Target, UPF0166 protein PH1503: MVEVEHWNTLRLRIYIGENDKWEGRPLYKVIVEKLREMGIAGATVYRGIYGFGKKSRVHSSDVIRLSTDLPIIVEVVDRGHNIEKVVNVIKPMIKDGMITVEPTIVLWVGTQEEIKKFEEDAIAERQ

Starting minibinder, 65 residues: MTATERFFAAVREIMESGDPSWSLPLEAPKDIANEFADKMSDSVKAILRKHGILTEDGEYVNDLD

Here is the predicted structure of the unmutated complex.
Amino acid sequence: MVEVEHWNTLRLRIYIGENDKWEGRPLYKVIVEKLREMGIAGATVYRGIYGFGKKSRVHSSDVIRLSTDLPIIVEVVDRGHNIEKVVNVIKPMIKDGMITVEPTIVLWVGTQEEIKKFEEDAIAERQ
Amino acid sequence: MTATERFFAAVREIMESGDPSWSLPLEAPKDIANEFADKMSDSVKAILRKHGILTEDGEYVNDLD
């Protein structure tokens, strides 16, 4: 019974800056690596071509967080318990960003393997 | 209970209520989070208040207590 509870499938979106770093590495790359290490079926990284981000008030100069870099969105669609595990790992790494959660509608009725396959085939960076 | 656990407890309850259309910031700038909250149905807002994610004044809690 793979469709018993609709709330088991969530879409997570992690909004960060292209030039955000984690231990000297691009933050979005580290996030994707951690998702793979956790066995998450797939993730899609989007690069915005234009936008601005939120400023933090921890800065003493006029730059609280200069949002001059392009926005990056890391998107994950998975079962709710997996999304919660992801958030527990990723949230401490997000200094100036946004994380949103919303339900998603899956148009098929099948196994997790079929979901994983379609998600991975749809990820542009894999081609 | 951690802030993340409280957030997902609310999410689970919202899902069980049958509301098909919502989007919630777990972490977001205050103004953005308030805009998300303003778009939620009264039933979703009631659940968010129950879990301490939305104040009675309609402010989204940036740092979940």

The site combines a target strand running from M98 to P103, nearby L10, and a helix bearing I83, E84, V87, N88 and K91. The binder lays its first helix against this surface and pairs a short strand with target I99 and V101. All structures here are predictions, and the binding outcomes are computed from them rather than measured. Each candidate is compared with its parent, the best design up to that point.

## Loop position 20

What does P20R do in the loop after the binder's first helix? It ranks better and is carried forward. Proline only grazes target P103, whereas arginine packs against it, probably helped by its long aliphatic stem. That gain seems to outweigh a lost contact between binder P29 and target K54.

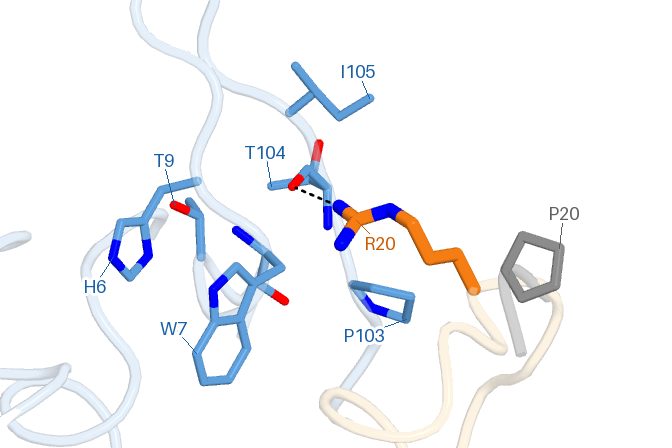
P20R near target P103 and T104, with the old binder laid onto the new pose, the old side chain gray, the new one orange and target residues blue. The close-ups each come from a single predicted structure, whose polar contacts are dashed; only those that persist from model to model count as bonds in the text.

## Loop position 23

Does the extra methyl group of S23T matter? Predicted binding is improved, and this candidate becomes the parent. Threonine keeps serine's hydrogen bond and packing with target E102 and also reaches target T100. Adding surface while retaining the hydroxyl is the likely benefit, even though binder E27 loses a salt bridge to target K91.

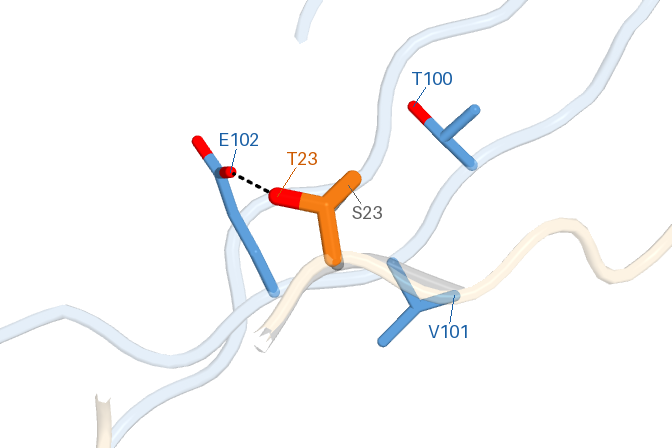
S23T beside target T100, V101 and E102.

## Strand position 25

Can the binder's strand take P25D? The candidate ranks far worse and is dropped. Proline makes only marginal contact with target I99 and T100, yet with aspartate no reliable complex is predicted. The ring may hold the strand in shape, or a charge may be unwelcome here; the contacts cannot say.

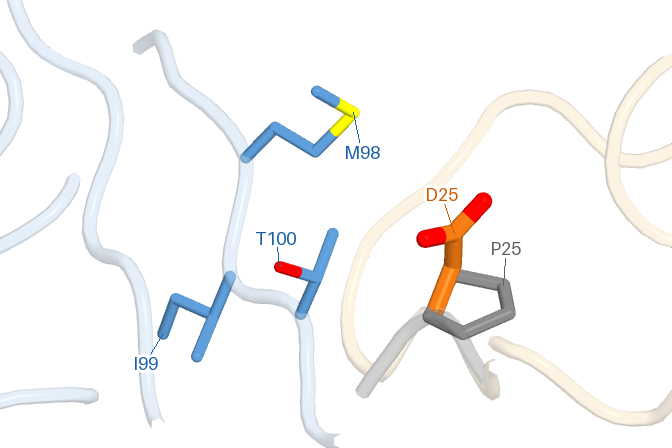
P25D with target M98, I99 and T100.

## Helix position 15

What follows from M15Q in the first helix? It is predicted to be neutral, so methionine stays. M15 lies against target N8, L10 and P103, while the similarly sized but polar glutamine retains only L10. The other contacts apparently contribute little.

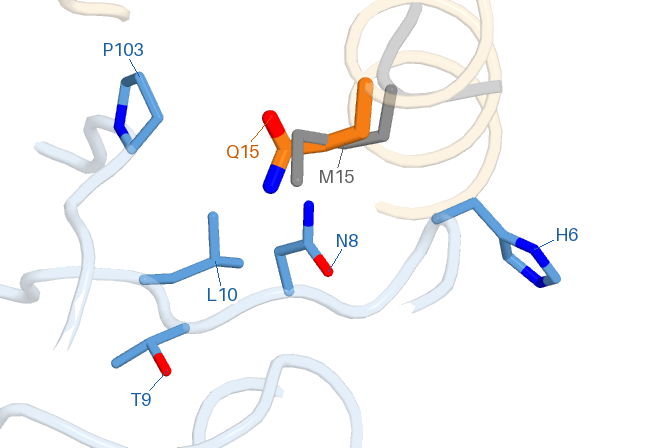
M15Q near target N8, L10 and P103.

## Strand position 26

How does the strand respond to L26P? Predicted binding is unchanged, and the parent stands. Leucine packs against target V87, K91 and I99 and forms a backbone hydrogen bond with I99. Proline, lacking an amide hydrogen, loses that bond but touches target V87, I99, T100 and V101, and its backbone bonds to K91. These contacts may compensate, along with new ones from binder T4 to target N88 and binder E27 to target K91 and I94.

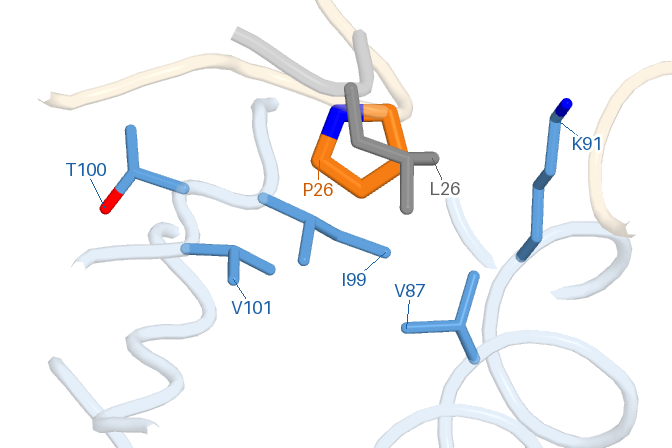
L26P among target V87, K91, I99 and V101.

## Positions 27 and 36

What happens with E27I/F36Y, in the strand and second helix? This candidate is a better predicted binder, and both mutations are kept. Isoleucine preserves glutamate's packing and backbone bond with target I99 and adds packing on target K91, whose stem suits a nonpolar neighbor. Y36, like the phenylalanine before it, hardly reaches the target.

Target K91 also gains a hydrogen bond from binder T4 and a salt bridge with binder D63. The improvement plausibly centers on this lysine, but neither mutation is tested alone.

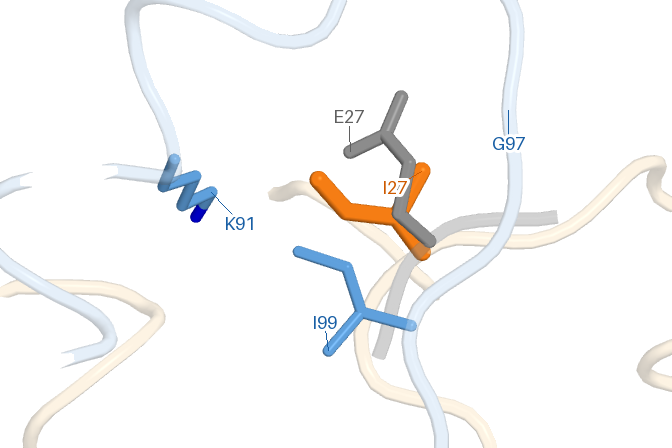
E27I beside target K91, G97 and I99.

## Helix position 4

Is T4K a useful exchange near the binder's N-terminus? It ranks worse and is discarded. Threonine hydrogen-bonds to target K91, while lysine instead packs on target V87 and bonds to N88. The salt bridge from binder D63 to K91 disappears, as does packing from binder L26, although the backbone of binder L64 picks up a bond to K91. A second positive charge may disturb the arrangement around the target's lysine.

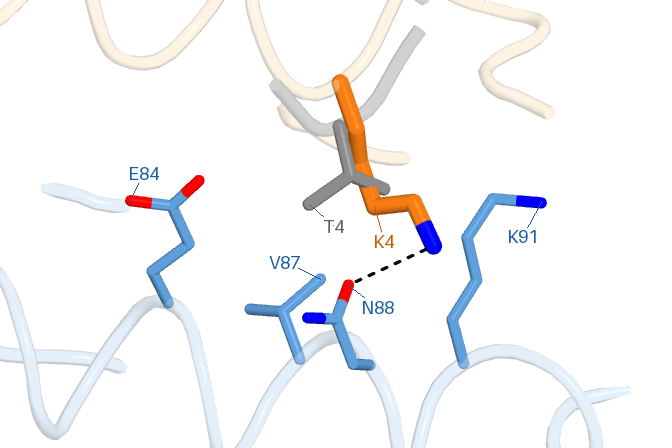
T4K near target V87, N88 and K91.

## Positions 8, 16 and 24

How does F8Y/E16L/L24M fare across the first helix and strand? Predicted binding is sharply reduced, so none is retained. F8 nestles among target L10, I83, E84 and V87. Tyrosine leaves the hydrophobic members of that group, contacting G80 and E84 and bonding to the backbone of H81. Binder F7 also loses target V101.

L16 gains a contact with target W7 that glutamate lacks, and M24 keeps the backbone bond to target V101. Position 8 is the main suspect, though this candidate cannot separate the mutations.

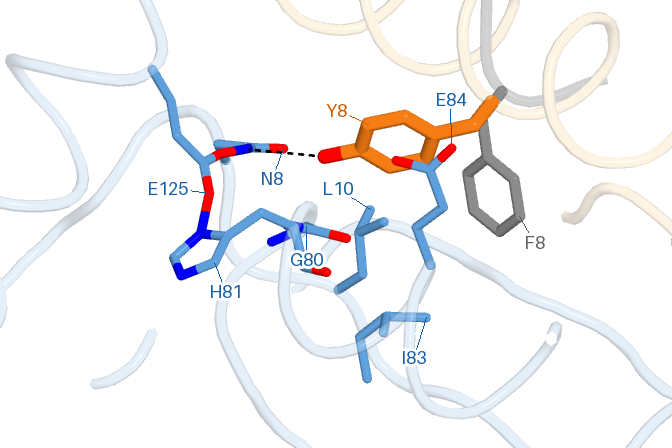
F8Y with target L10, G80, H81, I83 and E84.

## Positions 5, 15 and 23

What comes of E5Y/M15T/T23R in the first helix and following loop? The candidate is a much poorer predicted binder and is set aside. No trustworthy pose emerges, so the new contacts are unknown. In the parent, E5 just brushes target E84, M15 covers target N8, L10 and P103, and T23 bonds to target E102. Arginine might seem a natural partner for that glutamate but could be too long, and any of the changes could be responsible.

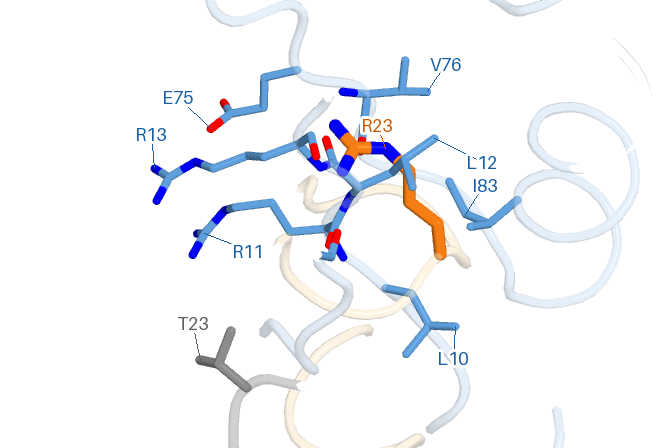
T23R near target R11, R13 and T100, with the variant laid onto the parent's pose.

## Helix position 8

What does F8Y do alone? It ranks far worse, and phenylalanine stays. Tyrosine again loses target L10, I83 and V87, keeping only E84. This mutation is therefore enough to cause a large drop, probably because the hydrophobic patch has neither room nor a bonding partner for a hydroxyl.

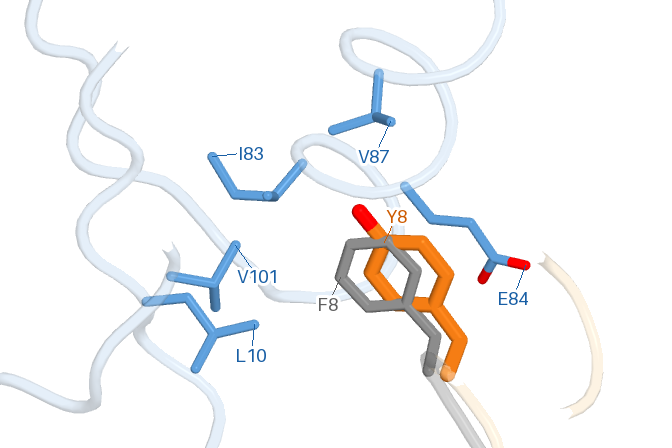
F8Y with target L10, I83, E84 and V87.

## Positions 3, 8 and 26

Does A3V/F8M/L26E suit the first helix and strand? It is predicted to be deleterious and is not adopted. V3, like alanine, only skims target K91. E26 preserves leucine's contacts and adds a salt bridge to that lysine. M8, however, abandons target L10, I83 and V87 for G80 and E84, and binder E5 comes close to the like-charged target E84. The vacated patch is a likely cause, suggesting that hydrophobicity alone is insufficient at position 8.

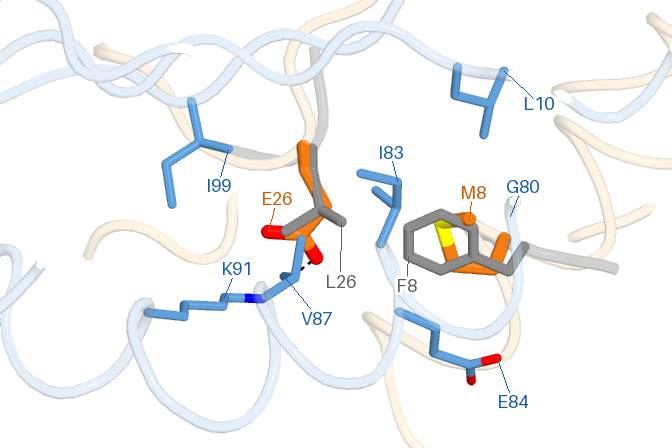
L26E and F8M with target L10, I83, E84, V87, K91 and I99.

## Loop position 64

Does L64N matter near the binder's C-terminus? It ranks about the same, leaving the parent in place. Neither side chain holds a steady target contact. Binder R20 loses a hydrogen bond to the backbone of target T104, at no evident cost.

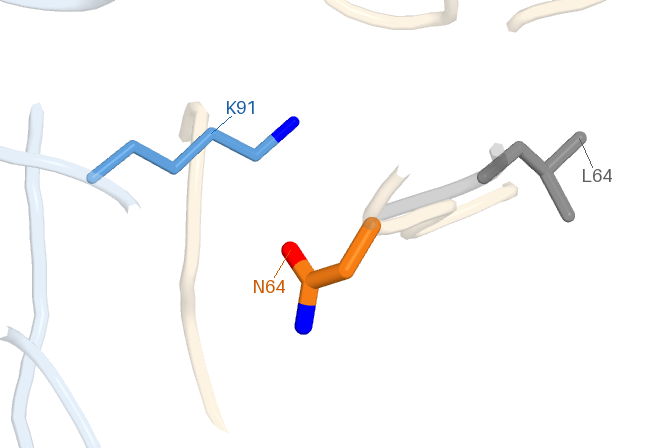
L64N near target K91, with the old binder laid onto the new pose.

## Loop positions 22 and 23

What is the effect of W22Y/T23I, just before the strand? The candidate is predicted to bind worse, and both mutations are dropped. Tryptophan spreads over target V101, E102 and P103, which the smaller tyrosine scarcely reaches. Isoleucine keeps threonine's packing on target T100 and E102 but has no hydroxyl to bond with E102. Either loss could explain the result.

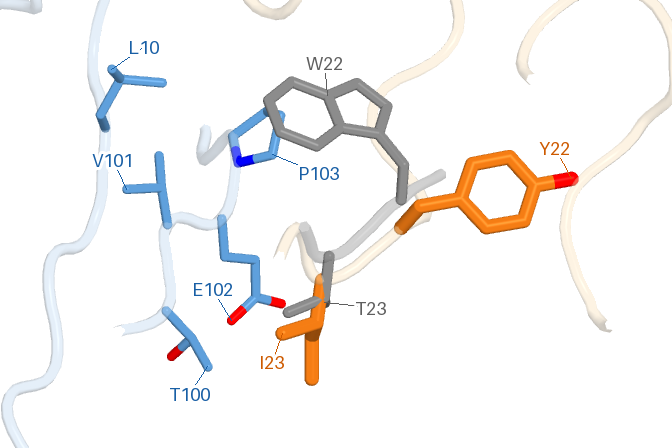
T23I and W22Y along target T100, V101, E102 and P103.

## Strand position 24

How does the conservative L24V compare? It ranks worse, so leucine remains. Both residues make the same backbone hydrogen bond with target V101, and the contacts offer no explanation. Leucine may support the binder's own packing.

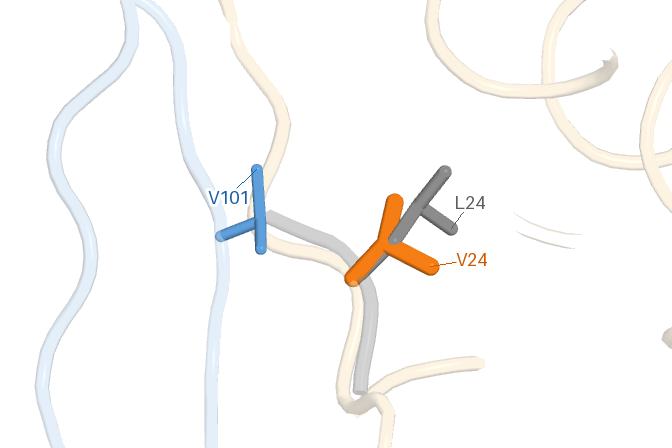
L24V opposite target V101.

## Positions 3, 55 and 59

What about A3Y/T55D/E59K, in the first helix and C-terminal loop? The combination is predicted to be beneficial and becomes the parent. Position 3 gives up its faint contact with target K91, and none of the new side chains steadily touches the target. Binder I27 gains target I94, while binder L26 loses K91. The effect may be indirect and cannot be assigned to one mutation.

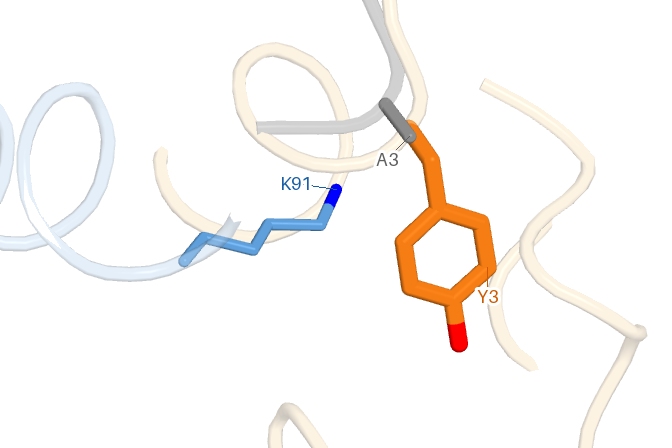
A3Y near target K91.

## Loop positions 53 and 62

Does I53V/N62E alter the picture? Predicted binding is essentially unchanged, and neither mutation is kept. Both positions lack steady target contacts before and after. Binder I27 loses target I94, which suggests that this contact is not decisive.

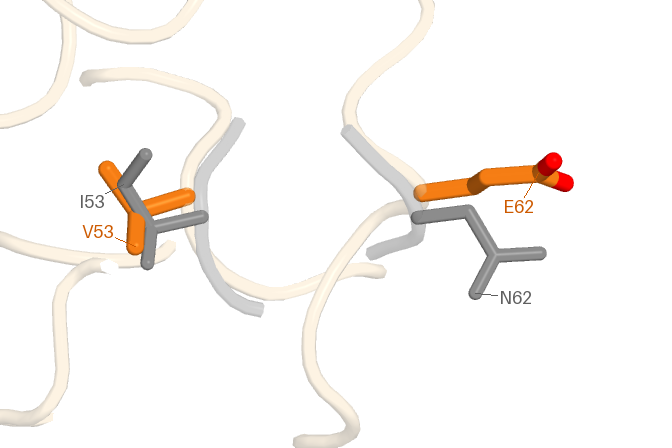
I53V and N62E, with no target residue close enough to draw.

## Positions 15, 22 and 23

How does M15W/W22R/T23E perform in the first helix and following loop? It ranks far worse and is discarded. No dependable pose is found. In the parent, M15 rests on target W7, N8, L10 and P103, W22 covers target V101 to P103, and T23 bonds to target E102. A bulky residue at 15, the loss of the ring at 22 and an acid facing E102 are all plausible causes.

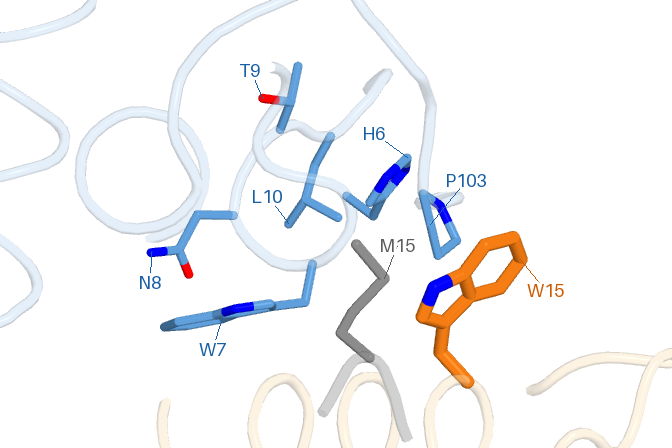
M15W near target W7, N8, L10 and P103.

## Positions 43, 58 and 62

What do the charges of S43K/G58D/N62E bring to the third helix and C-terminal loop? They are predicted to be neutral and are not carried forward. None of these positions has a steady target contact in either design, which fits the lack of effect.

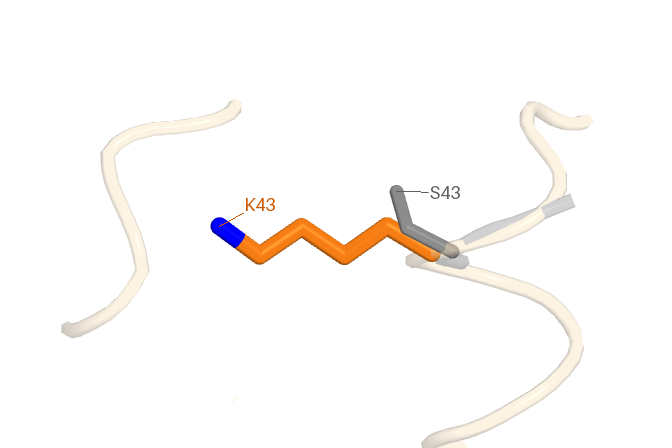
S43K, with no target residue close enough to draw.

## What the target wants

The best design carries A3Y/P20R/S23T/E27I/F36Y/T55D/E59K. It ranks far better than the start and has a confidently predicted interface.

Its sequence is: MTYTERFFAAVREIMESGDRSWTLPLIAPKDIANEYADKMSDSVKAILRKHGILDEDGKYVNDLD

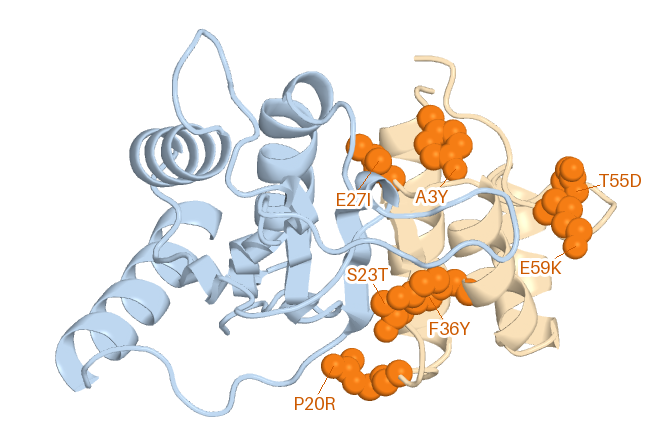
The final complex, with the target pale blue, the binder pale orange and side chains that differ from the start as orange spheres.

The predictions favor phenylalanine at binder position 8, filling the patch formed by target L10, I83 and V87, with binder F7 and V11 packing nearby. They favor a strand paired with target I99 and V101, keeping L24 and P25 and carrying nonpolar residues at 26 and 27. In the preceding loop, they favor arginine at 20 against target P103, a large aromatic at 22, and threonine at 23 to touch target T100 and bond to E102. Target K91 appears best served by a small hydroxyl side chain at binder position 4 and an acid at 63.

The clearest things to avoid are tyrosine at binder position 8 and aspartate at 25, followed by lysine at 4 and valine at 24. Methionine at 8 and large or charged replacements at 23 are also suspect, though tested only in combinations. Glutamine at 15, proline at 26 and most tested changes away from the interface are tolerated without a predicted gain.